# Side-chain choices for a nanobody against a phage head-tail joining protein

The target was a phage head-tail joining protein: MRKNKYNPARFDKRIQILEYTKTSDGGGGYEEVLIPILNVWANIHPLHGRELYQAQQIQAQVSHKITIRYSNKVNRSHVVFFNDKYYNIQYIVNVNEANKTLELHVLERQ

The starting nanobody, numbered sequentially along its chain, was: QVQLVESGGGLVQAEGSLRLSCLVSGDVDGLHFVGWYRQAPGKQREFVARIISTGKINYADSVRGRFTISKDNSKKTLYLQMGSLQPEDTAVYYCRLLYMGDYWGQGTQVTVSS

Computed backbone of the complex, before any changes:
Amino acid sequence: MRKNKYNPARFDKRIQILEYTKTSDGGGGYEEVLIPILNVWANIHPLHGRELYQAQQIQAQVSHKITIRYSNKVNRSHVVFFNDKYYNIQYIVNVNEANKTLELHVLERQ
Amino acid sequence: QVQLVESGGGLVQAEGSLRLSCLVSGDVDGLHFVGWYRQAPGKQREFVARIISTGKINYADSVRGRFTISKDNSKKTLYLQMGSLQPEDTAVYYCRLLYMGDYWGQGTQVTVSS
């Protein structure tokens, strides 16, 4: 049994960053679809209990905090995909503006 | 590295049925945009059916009510159940995946005899 609690690999979930893309609908029109643009390692933290209550008190519609290494390719128009679920990005925090870590504050689609 | 392989084509009489399969291999996680297209001799490739990321399904008018698209994410497989086949459905059928790139299979021939 592995007991290495000091392992820095806390980003142990593989997620996809999806982008809305227009494509032909086959009938002369277009529709928006989600297409992956990045695969990244992430920490995924569901909000519950006190954290969820505090988010609701400020009217933040956030169900999860997803943390990734800094990337200049991720923005609020993107969608996160993990474990057959989609998450809308509500806001992004560049931790300490240091360009090291991004926190994606997301809401799970139902 | 991503490959799409169609199967299930063949010769069938009019009013018959066929089921096409498309196996997606490689480093793919999630079938967010998948579809079937076809190309008859002397014609441009045309849309048949697709499933998009929301689960929405679209069909070309010419196949609506006769064809059914479905997928199995765990098996990375896309299906097309074709019923009430007519000679006009004769074509090479291609599966398509949008995933970091635009991938197409090599096609499977469907021939419907009168």
């Amino acid at each position: 049994m592995r007991k290495n609690k000091y392992n820095p690999a806390r980003f142990d979930k593989r997620i996809q960053i999806l982008e809305y893309t227009k494509t032909s609908d086959g009938g002369g029109g277009y529709e928006e679809v989600l297409i992956p643009i990045l695969n990244v390692w992430a920490n995924i933290h569901p909000l519950h209990g006190r954290e969820l209550y505090q988010a609701q008190q400020i009217q933040a519609q956030v169900s999860h905090k997803i943390t990734i290494r800094y990337s200049n390719k991720v923005n609020r128009s993107h969608v996160v995909f993990f474990n057959d679920k989609y998450y809308n990005i509500q806001y992004i925090v560049n931790v300490n503006e240091a360009n090291k870590t991004l926190e994606l504050h997301v809401l799970e689609r139902q | 590295q991503v490959q799409l392989v169609e199967s299930g084509g063949g010769l069938v009489q009019a009013e018959g049925s066929l089921r096409l399969s498309c196996l997606v291999s490689g480093d793919v996680d999630g079938l967010h945009f998948v579809g079937w297209y076809r190309q008859a001799p002397g014609k441009q490739r045309e849309f048949v059916a697709r499933i998009i990321s929301t689960g929405k399904i679209n069909y070309a008018d010419s196949v609506r009510g006769r064809f059914t698209i479905s997928k199995d994410n765990s098996k990375k497989t896309l299906y097309l159940q074709m019923g009430s086949l007519q000679p006009e459905d004769t074509a090479v059928y291609y599966c398509r995946l949008l995933y970091m790139g635009d991938y197409w299979g090599q096609g499977t021939q469907v021939t419907v005899s009168s």

All structures and binding outcomes here were predicted from modeled interfaces, and none was measured.

## The three CDR loops

The first design, R96→S in the nanobody's CDR3, was predicted to weaken binding. It exchanged a long, positive side chain for a small polar one, but neither version could be placed reliably on the target, so no contact explained the drop. The starting sequence remained the parent, the best design so far and the base for the next change.

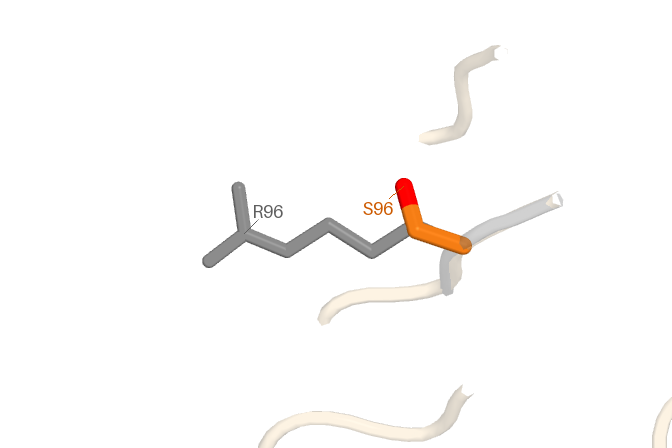
R96→S, with the old side chain gray and the new one orange; target residues, blue in the close-ups, are too distant to appear here. In every panel, a dashed line is a polar contact in that particular model; the description keeps to bonds found in a majority of the models.

G30→T in CDR1 scored about level with the parent and was not kept. Threonine added a branched side chain where there had been none, and the binding mode was uncertain with or without it.

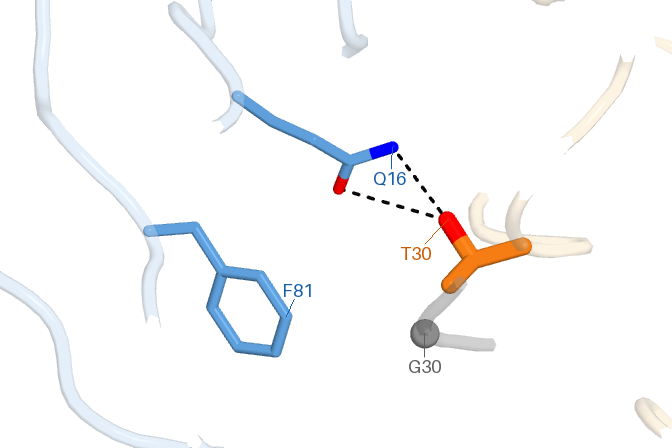
G30→T beside target Q16 and F81.

L98→P in CDR3 was predicted to diminish binding. Proline removes a backbone NH and restricts the chain, which may have disturbed the loop, although there was no dependable complex in which to check that.

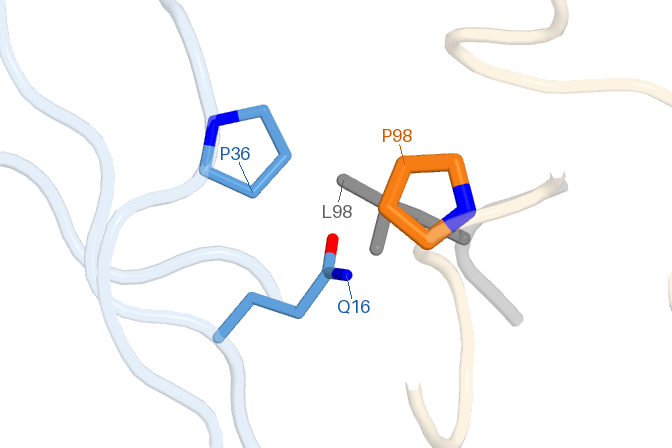
L98→P with target Q16 and P36, the old binder overlaid on the new pose.

In CDR2, S53→L was predicted to be tolerated, with no real gain. The larger hydrophobic side chain left the docking as unsettled as before, and the parent kept its serine.

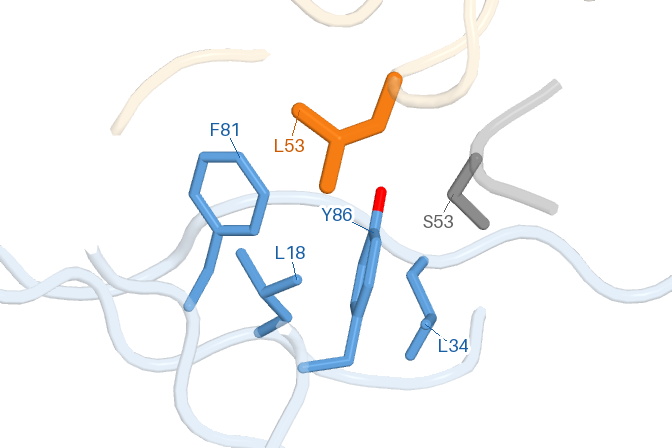
S53→L with target L18, L34, F81 and Y86.

Next door, I52→L scored below the parent. The two side chains differ only in where they branch, so local packing could have mattered, but neither model gave trustworthy contacts.

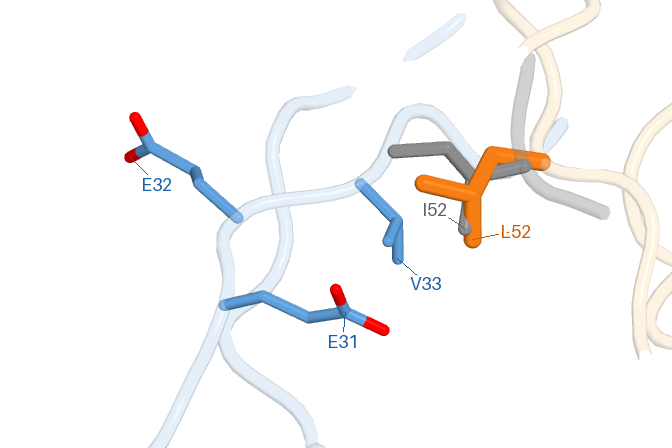
I52→L with target E31, E32 and V33.

S53→V was predicted to be damaging. Since leucine had been tolerated here, hydrophobicity alone was an unlikely cause. Valine's branching close to the backbone was one possibility, though the nanobody still lacked a convincing placement.

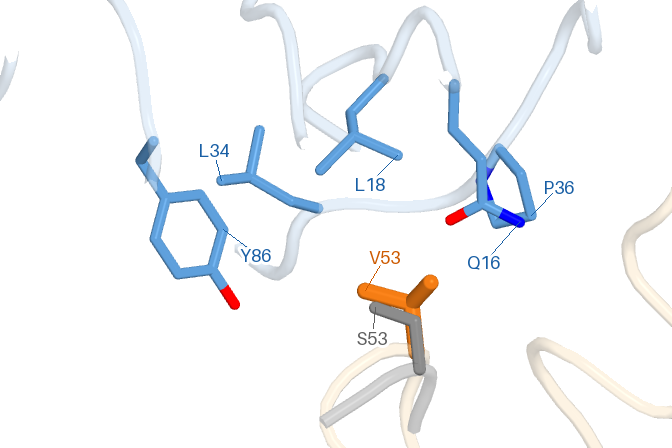
S53→V with target Q16, L18, L34, P36 and Y86, the old binder overlaid on the new pose.

L31→P in CDR1 was predicted to strengthen binding greatly, and this design became the parent. Where the leucine version had no well-defined binding mode, P31 now rested against target L18, F81 and Y86, a hydrophobic and aromatic patch on the target's strands.

Proline's compact ring suits aromatic surfaces, and it also limits the shapes a loop can adopt. Leucine is hydrophobic too, so the benefit probably came from fit, from a better-organized CDR1, or from both.

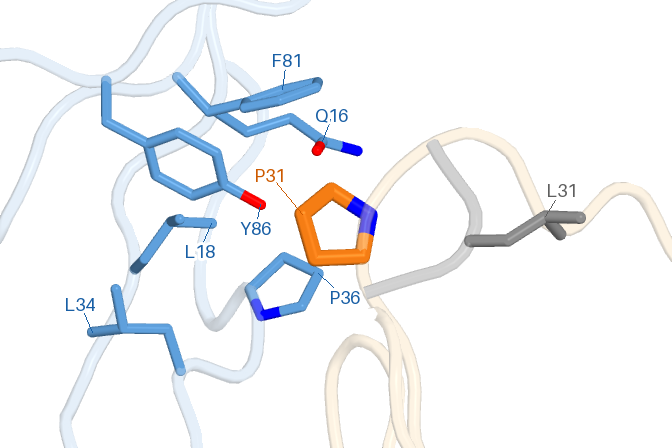
L31→P with target Q16, L18, L34, P36, F81 and Y86.

## CDR3 along the target's I35 to N39 stretch

Made on the P31 parent, M100→N was predicted to weaken binding. The nanobody's methionine had lain against target Q16, P36, I37, L38 and N39, while its backbone hydrogen-bonded to that of P36. Asparagine kept the backbone bond and added a hydrogen bond to N39, but gave up the broad packing.

Binder R50 also lost its hydrogen bonds to target T23 and the S24 backbone. The simplest reading was that a short polar side chain could not replace the surface covered by a long, flexible, nonpolar one.

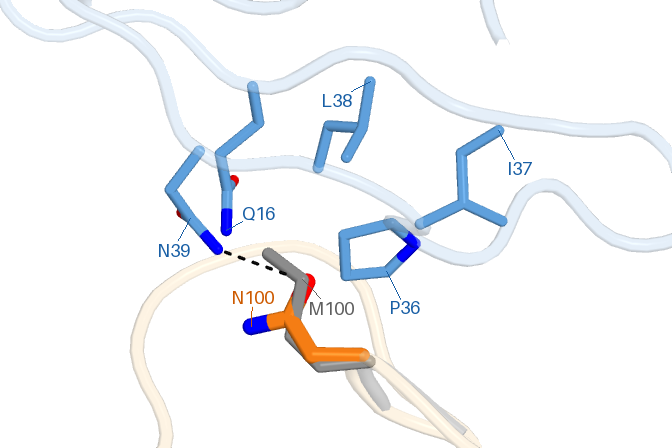
M100→N with target Q16, P36, I37, L38 and N39.

L98→F scored far below the parent. Binder L98 had made a hydrophobic contact with target I35, and with phenylalanine the whole complex became uncertain. Both residues are nonpolar, which suggested that the larger, rigid ring was the wrong shape for the space.

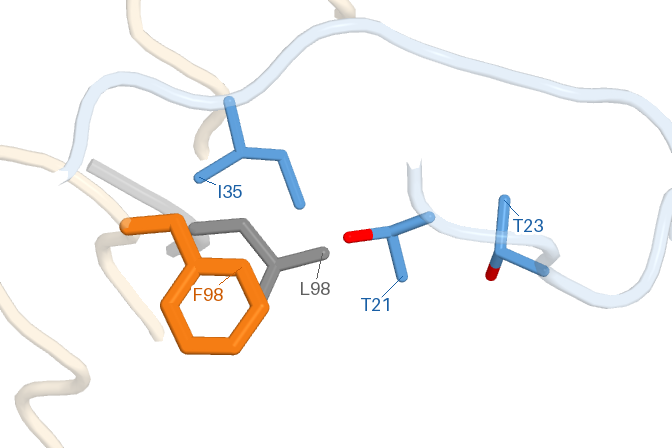
L98→F with target T21, T23 and I35.

## CDR1 beside target Q16

G30→S was predicted to diminish binding sharply. Binder G30 had only grazed target Q16 and F81, yet even this small side chain left the nanobody without a reliable placement. Glycine can take backbone angles that other residues find costly, and the loop may have needed that freedom once proline followed it.

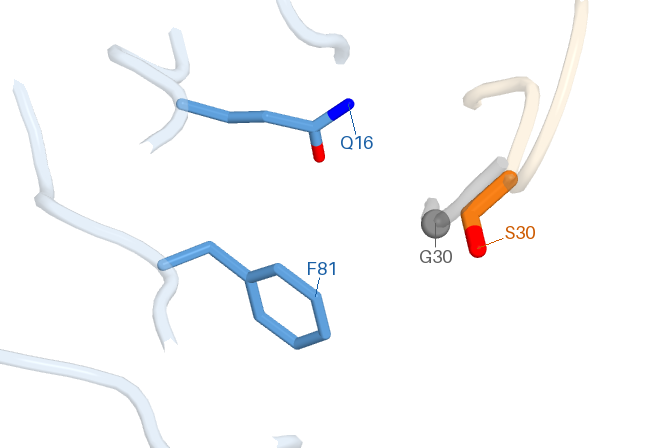
G30→S with target Q16 and F81, the variant overlaid on the parent's pose.

D29→S was predicted to boost binding, so the parent now carried both S29 and P31. Aspartate and serine made the same backbone hydrogen bond to target Q16, so the direct contacts did not explain the gain. Removing a charge or easing the loop's conformation might have helped.

The improvement came even though binder R50 lost its hydrogen bonds to target T23 and the S24 backbone, and binder K56 lost a salt bridge to target E31. Those CDR2 contacts therefore looked dispensable, which made lost packing the likelier problem with asparagine at binder position 100.

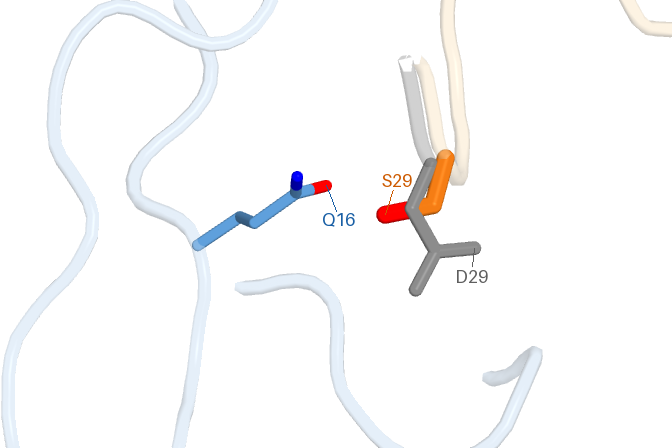
D29→S beside target Q16.

## The loops around target Q16 and P36

On this parent, G101→R in CDR3 was predicted to be damaging. The glycine had brushed target P36, whereas arginine found no lasting partner. The R50 hydrogen bonds and K56 salt bridge returned in the nanobody's CDR2 without rescuing the design. Losing a small, flexible residue may have cost more than those contacts were worth.

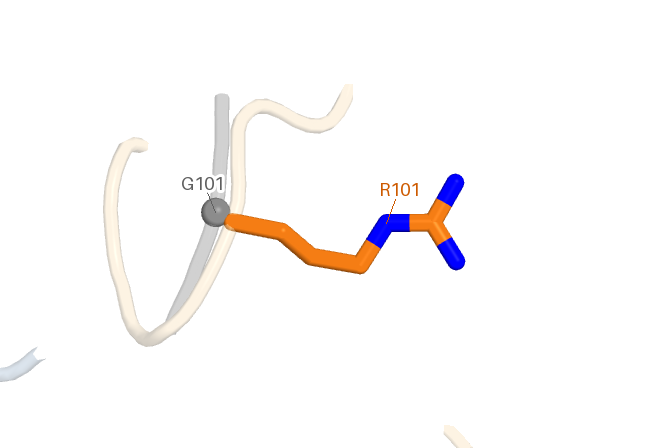
G101→R, with no target residue near enough to be drawn.

Y99→H left predicted binding essentially unchanged and was not carried forward. Binder Y99 had hydrogen-bonded to target Q16 and leaned on P36. Histidine kept the P36 contact but lost the hydrogen bond, and binder M100 no longer packed against Q16. A flat ring against the target's proline thus seemed to matter more than either of those Q16 contacts.

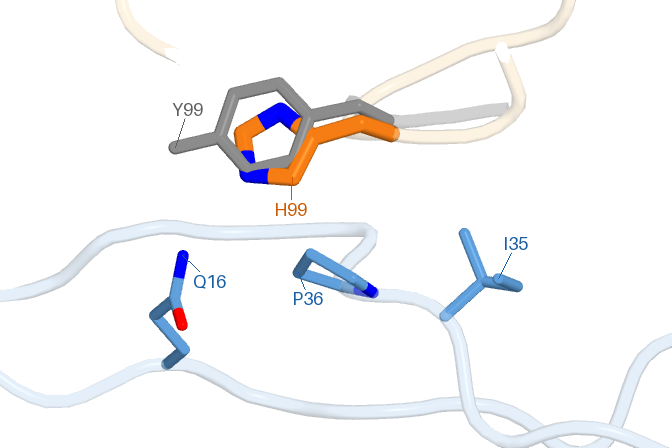
Y99→H with target Q16, I35 and P36.

Back in CDR1, G30→I scored far below the parent. Glycine's light touch on target Q16 and F81 gave way to a complex with no dependable arrangement. A bulky, branched residue fitted the same explanation as serine: this turn probably had little room or conformational tolerance for a side chain.

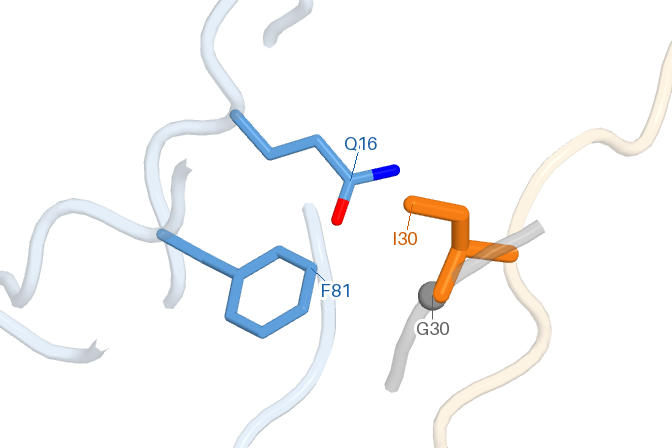
G30→I beside target Q16 and F81.

G30→Q was predicted to weaken binding severely. Glutamine did pack against target F81 and D84, but the nanobody moved on the target. Binder S29 traded its backbone bond to target Q16 for a hydrogen bond to D84, and binder H32 gained a hydrogen bond to Q16 and packing against L18. Meanwhile, binder P31 came away from target L18 and F81.

The new contacts apparently could not make up for unseating the proline. Threonine had been tolerated at position 30, but only before P31 was present, when there was no settled arrangement to disrupt.

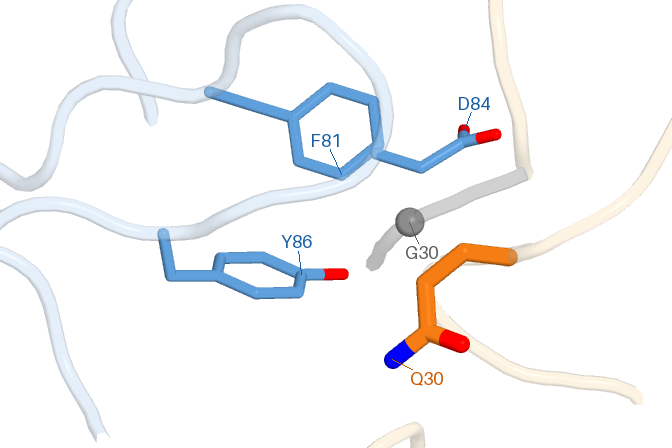
G30→Q with target F81, D84 and Y86, the old binder overlaid on the new pose.

In CDR3, Y99→E was predicted to be highly damaging. Glutamate only skimmed target I35 and P36, losing both the tyrosine's packing and its bond to Q16. Binder S29 and M100 also lost their Q16 contacts, and binder N58 lost its hydrogen bond to the target's D25 backbone.

Renewed contacts from binder R50 to target S24 and from K56 to E31 did not compensate. Set beside the histidine result, this suggested that position 99 needed a ring to cover target P36, a job poorly suited to a flexible, charged side chain.

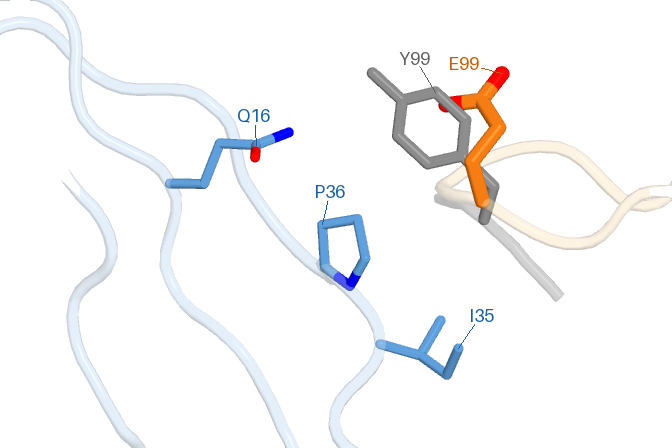
Y99→E with target Q16, I35 and P36.

M100→R was predicted to diminish binding greatly. Arginine retained the backbone bond to target P36 and packed against P36 and N39, but no longer against Q16, I37 or L38. Binder F33 lost its contact with target T23, while binder R50 engaged T23 and S24.

Asparagine and arginine had both preserved the backbone bond and both scored lower. Length alone was evidently not enough, and the site appeared to favor methionine's broad, nonpolar contact.

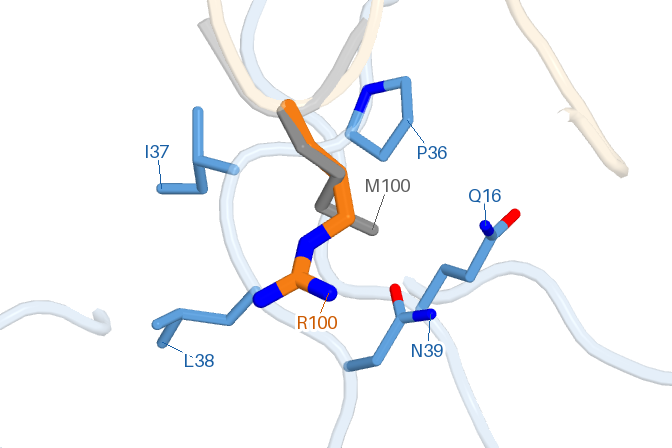
M100→R with target Q16, P36, I37, L38 and N39.

The G101→P design scored far below the parent. Proline lost glycine's slight contact with target P36, and neighboring binder M100 lost its backbone hydrogen bond to that residue. Binder R50 and K56 gained contacts around target S24 and E31, to no avail.

As with arginine, replacing this glycine probably interfered with the shape of CDR3. Proline's tighter restriction of the backbone could explain both the broken bond and the larger penalty.

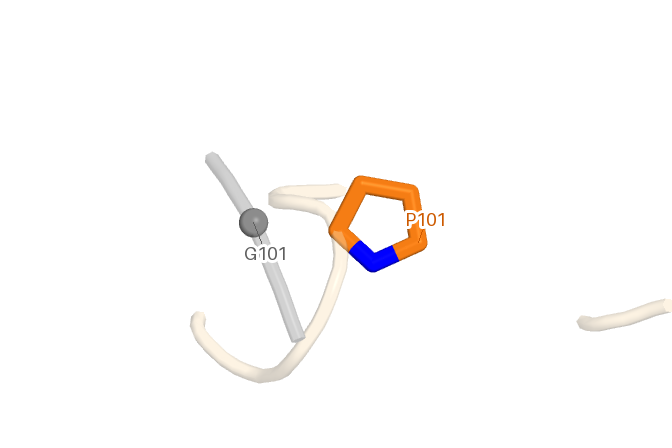
G101→P, with no target residue close enough to show.

## CDR2 near target E31

K56→Q was predicted to be tolerated, scoring about the same as the parent, which was retained. Binder K56 had only marginal contact with target E31, and glutamine had no consistent target contact. Its salt bridge had already disappeared when S29 came in, so the positive charge probably had little left to contribute.

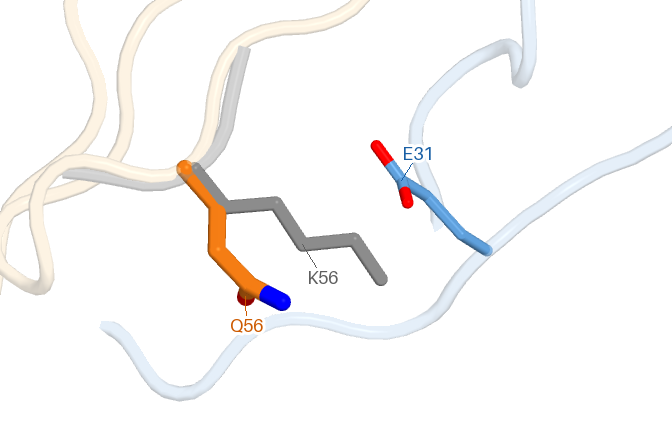
K56→Q beside target E31.

## The whole interface

The best design overall was L31→P + D29→S, which scored far above the starting nanobody, although its modeled interface was only moderately certain. Its sequence was: QVQLVESGGGLVQAEGSLRLSCLVSGDVSGPHFVGWYRQAPGKQREFVARIISTGKINYADSVRGRFTISKDNSKKTLYLQMGSLQPEDTAVYYCRLLYMGDYWGQGTQVTVSS

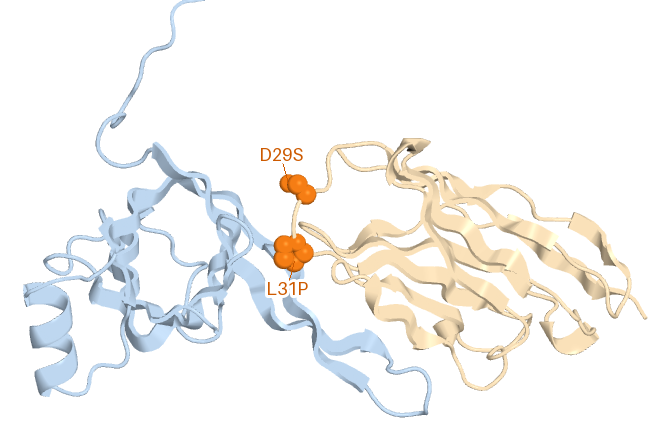
The final complex, with the target pale blue, the binder pale orange and the side chains that differ from the start as orange spheres.

The predictions favored a binder with closely fitted packing in CDR1 and CDR3. In CDR1, that meant proline at 31 against target L18, F81 and Y86, glycine at 30, and serine over aspartate at 29, whose backbone bonded to target Q16. In CDR3, it meant leucine at 98 against target I35, a tyrosine or histidine ring at 99 against P36, and methionine at 100 across Q16 and P36 to N39. Glycine at 101 appeared to support that loop's shape.

The remaining contacts were never varied directly. Binder F33 lay against target T23, framework F47 against S24 and G26, and R50 formed a salt bridge with E31. Binder N58 and framework D61 hydrogen-bonded to the target backbone at D25 and G26, respectively.

The changes to avoid, by these predictions, were side chains on the glycines beside binder P31 and M100, phenylalanine or proline at 98, glutamate at 99, and polar or charged replacements at 100. Extra hydrogen bonds and salt bridges from CDR2 never made up for disturbing CDR3.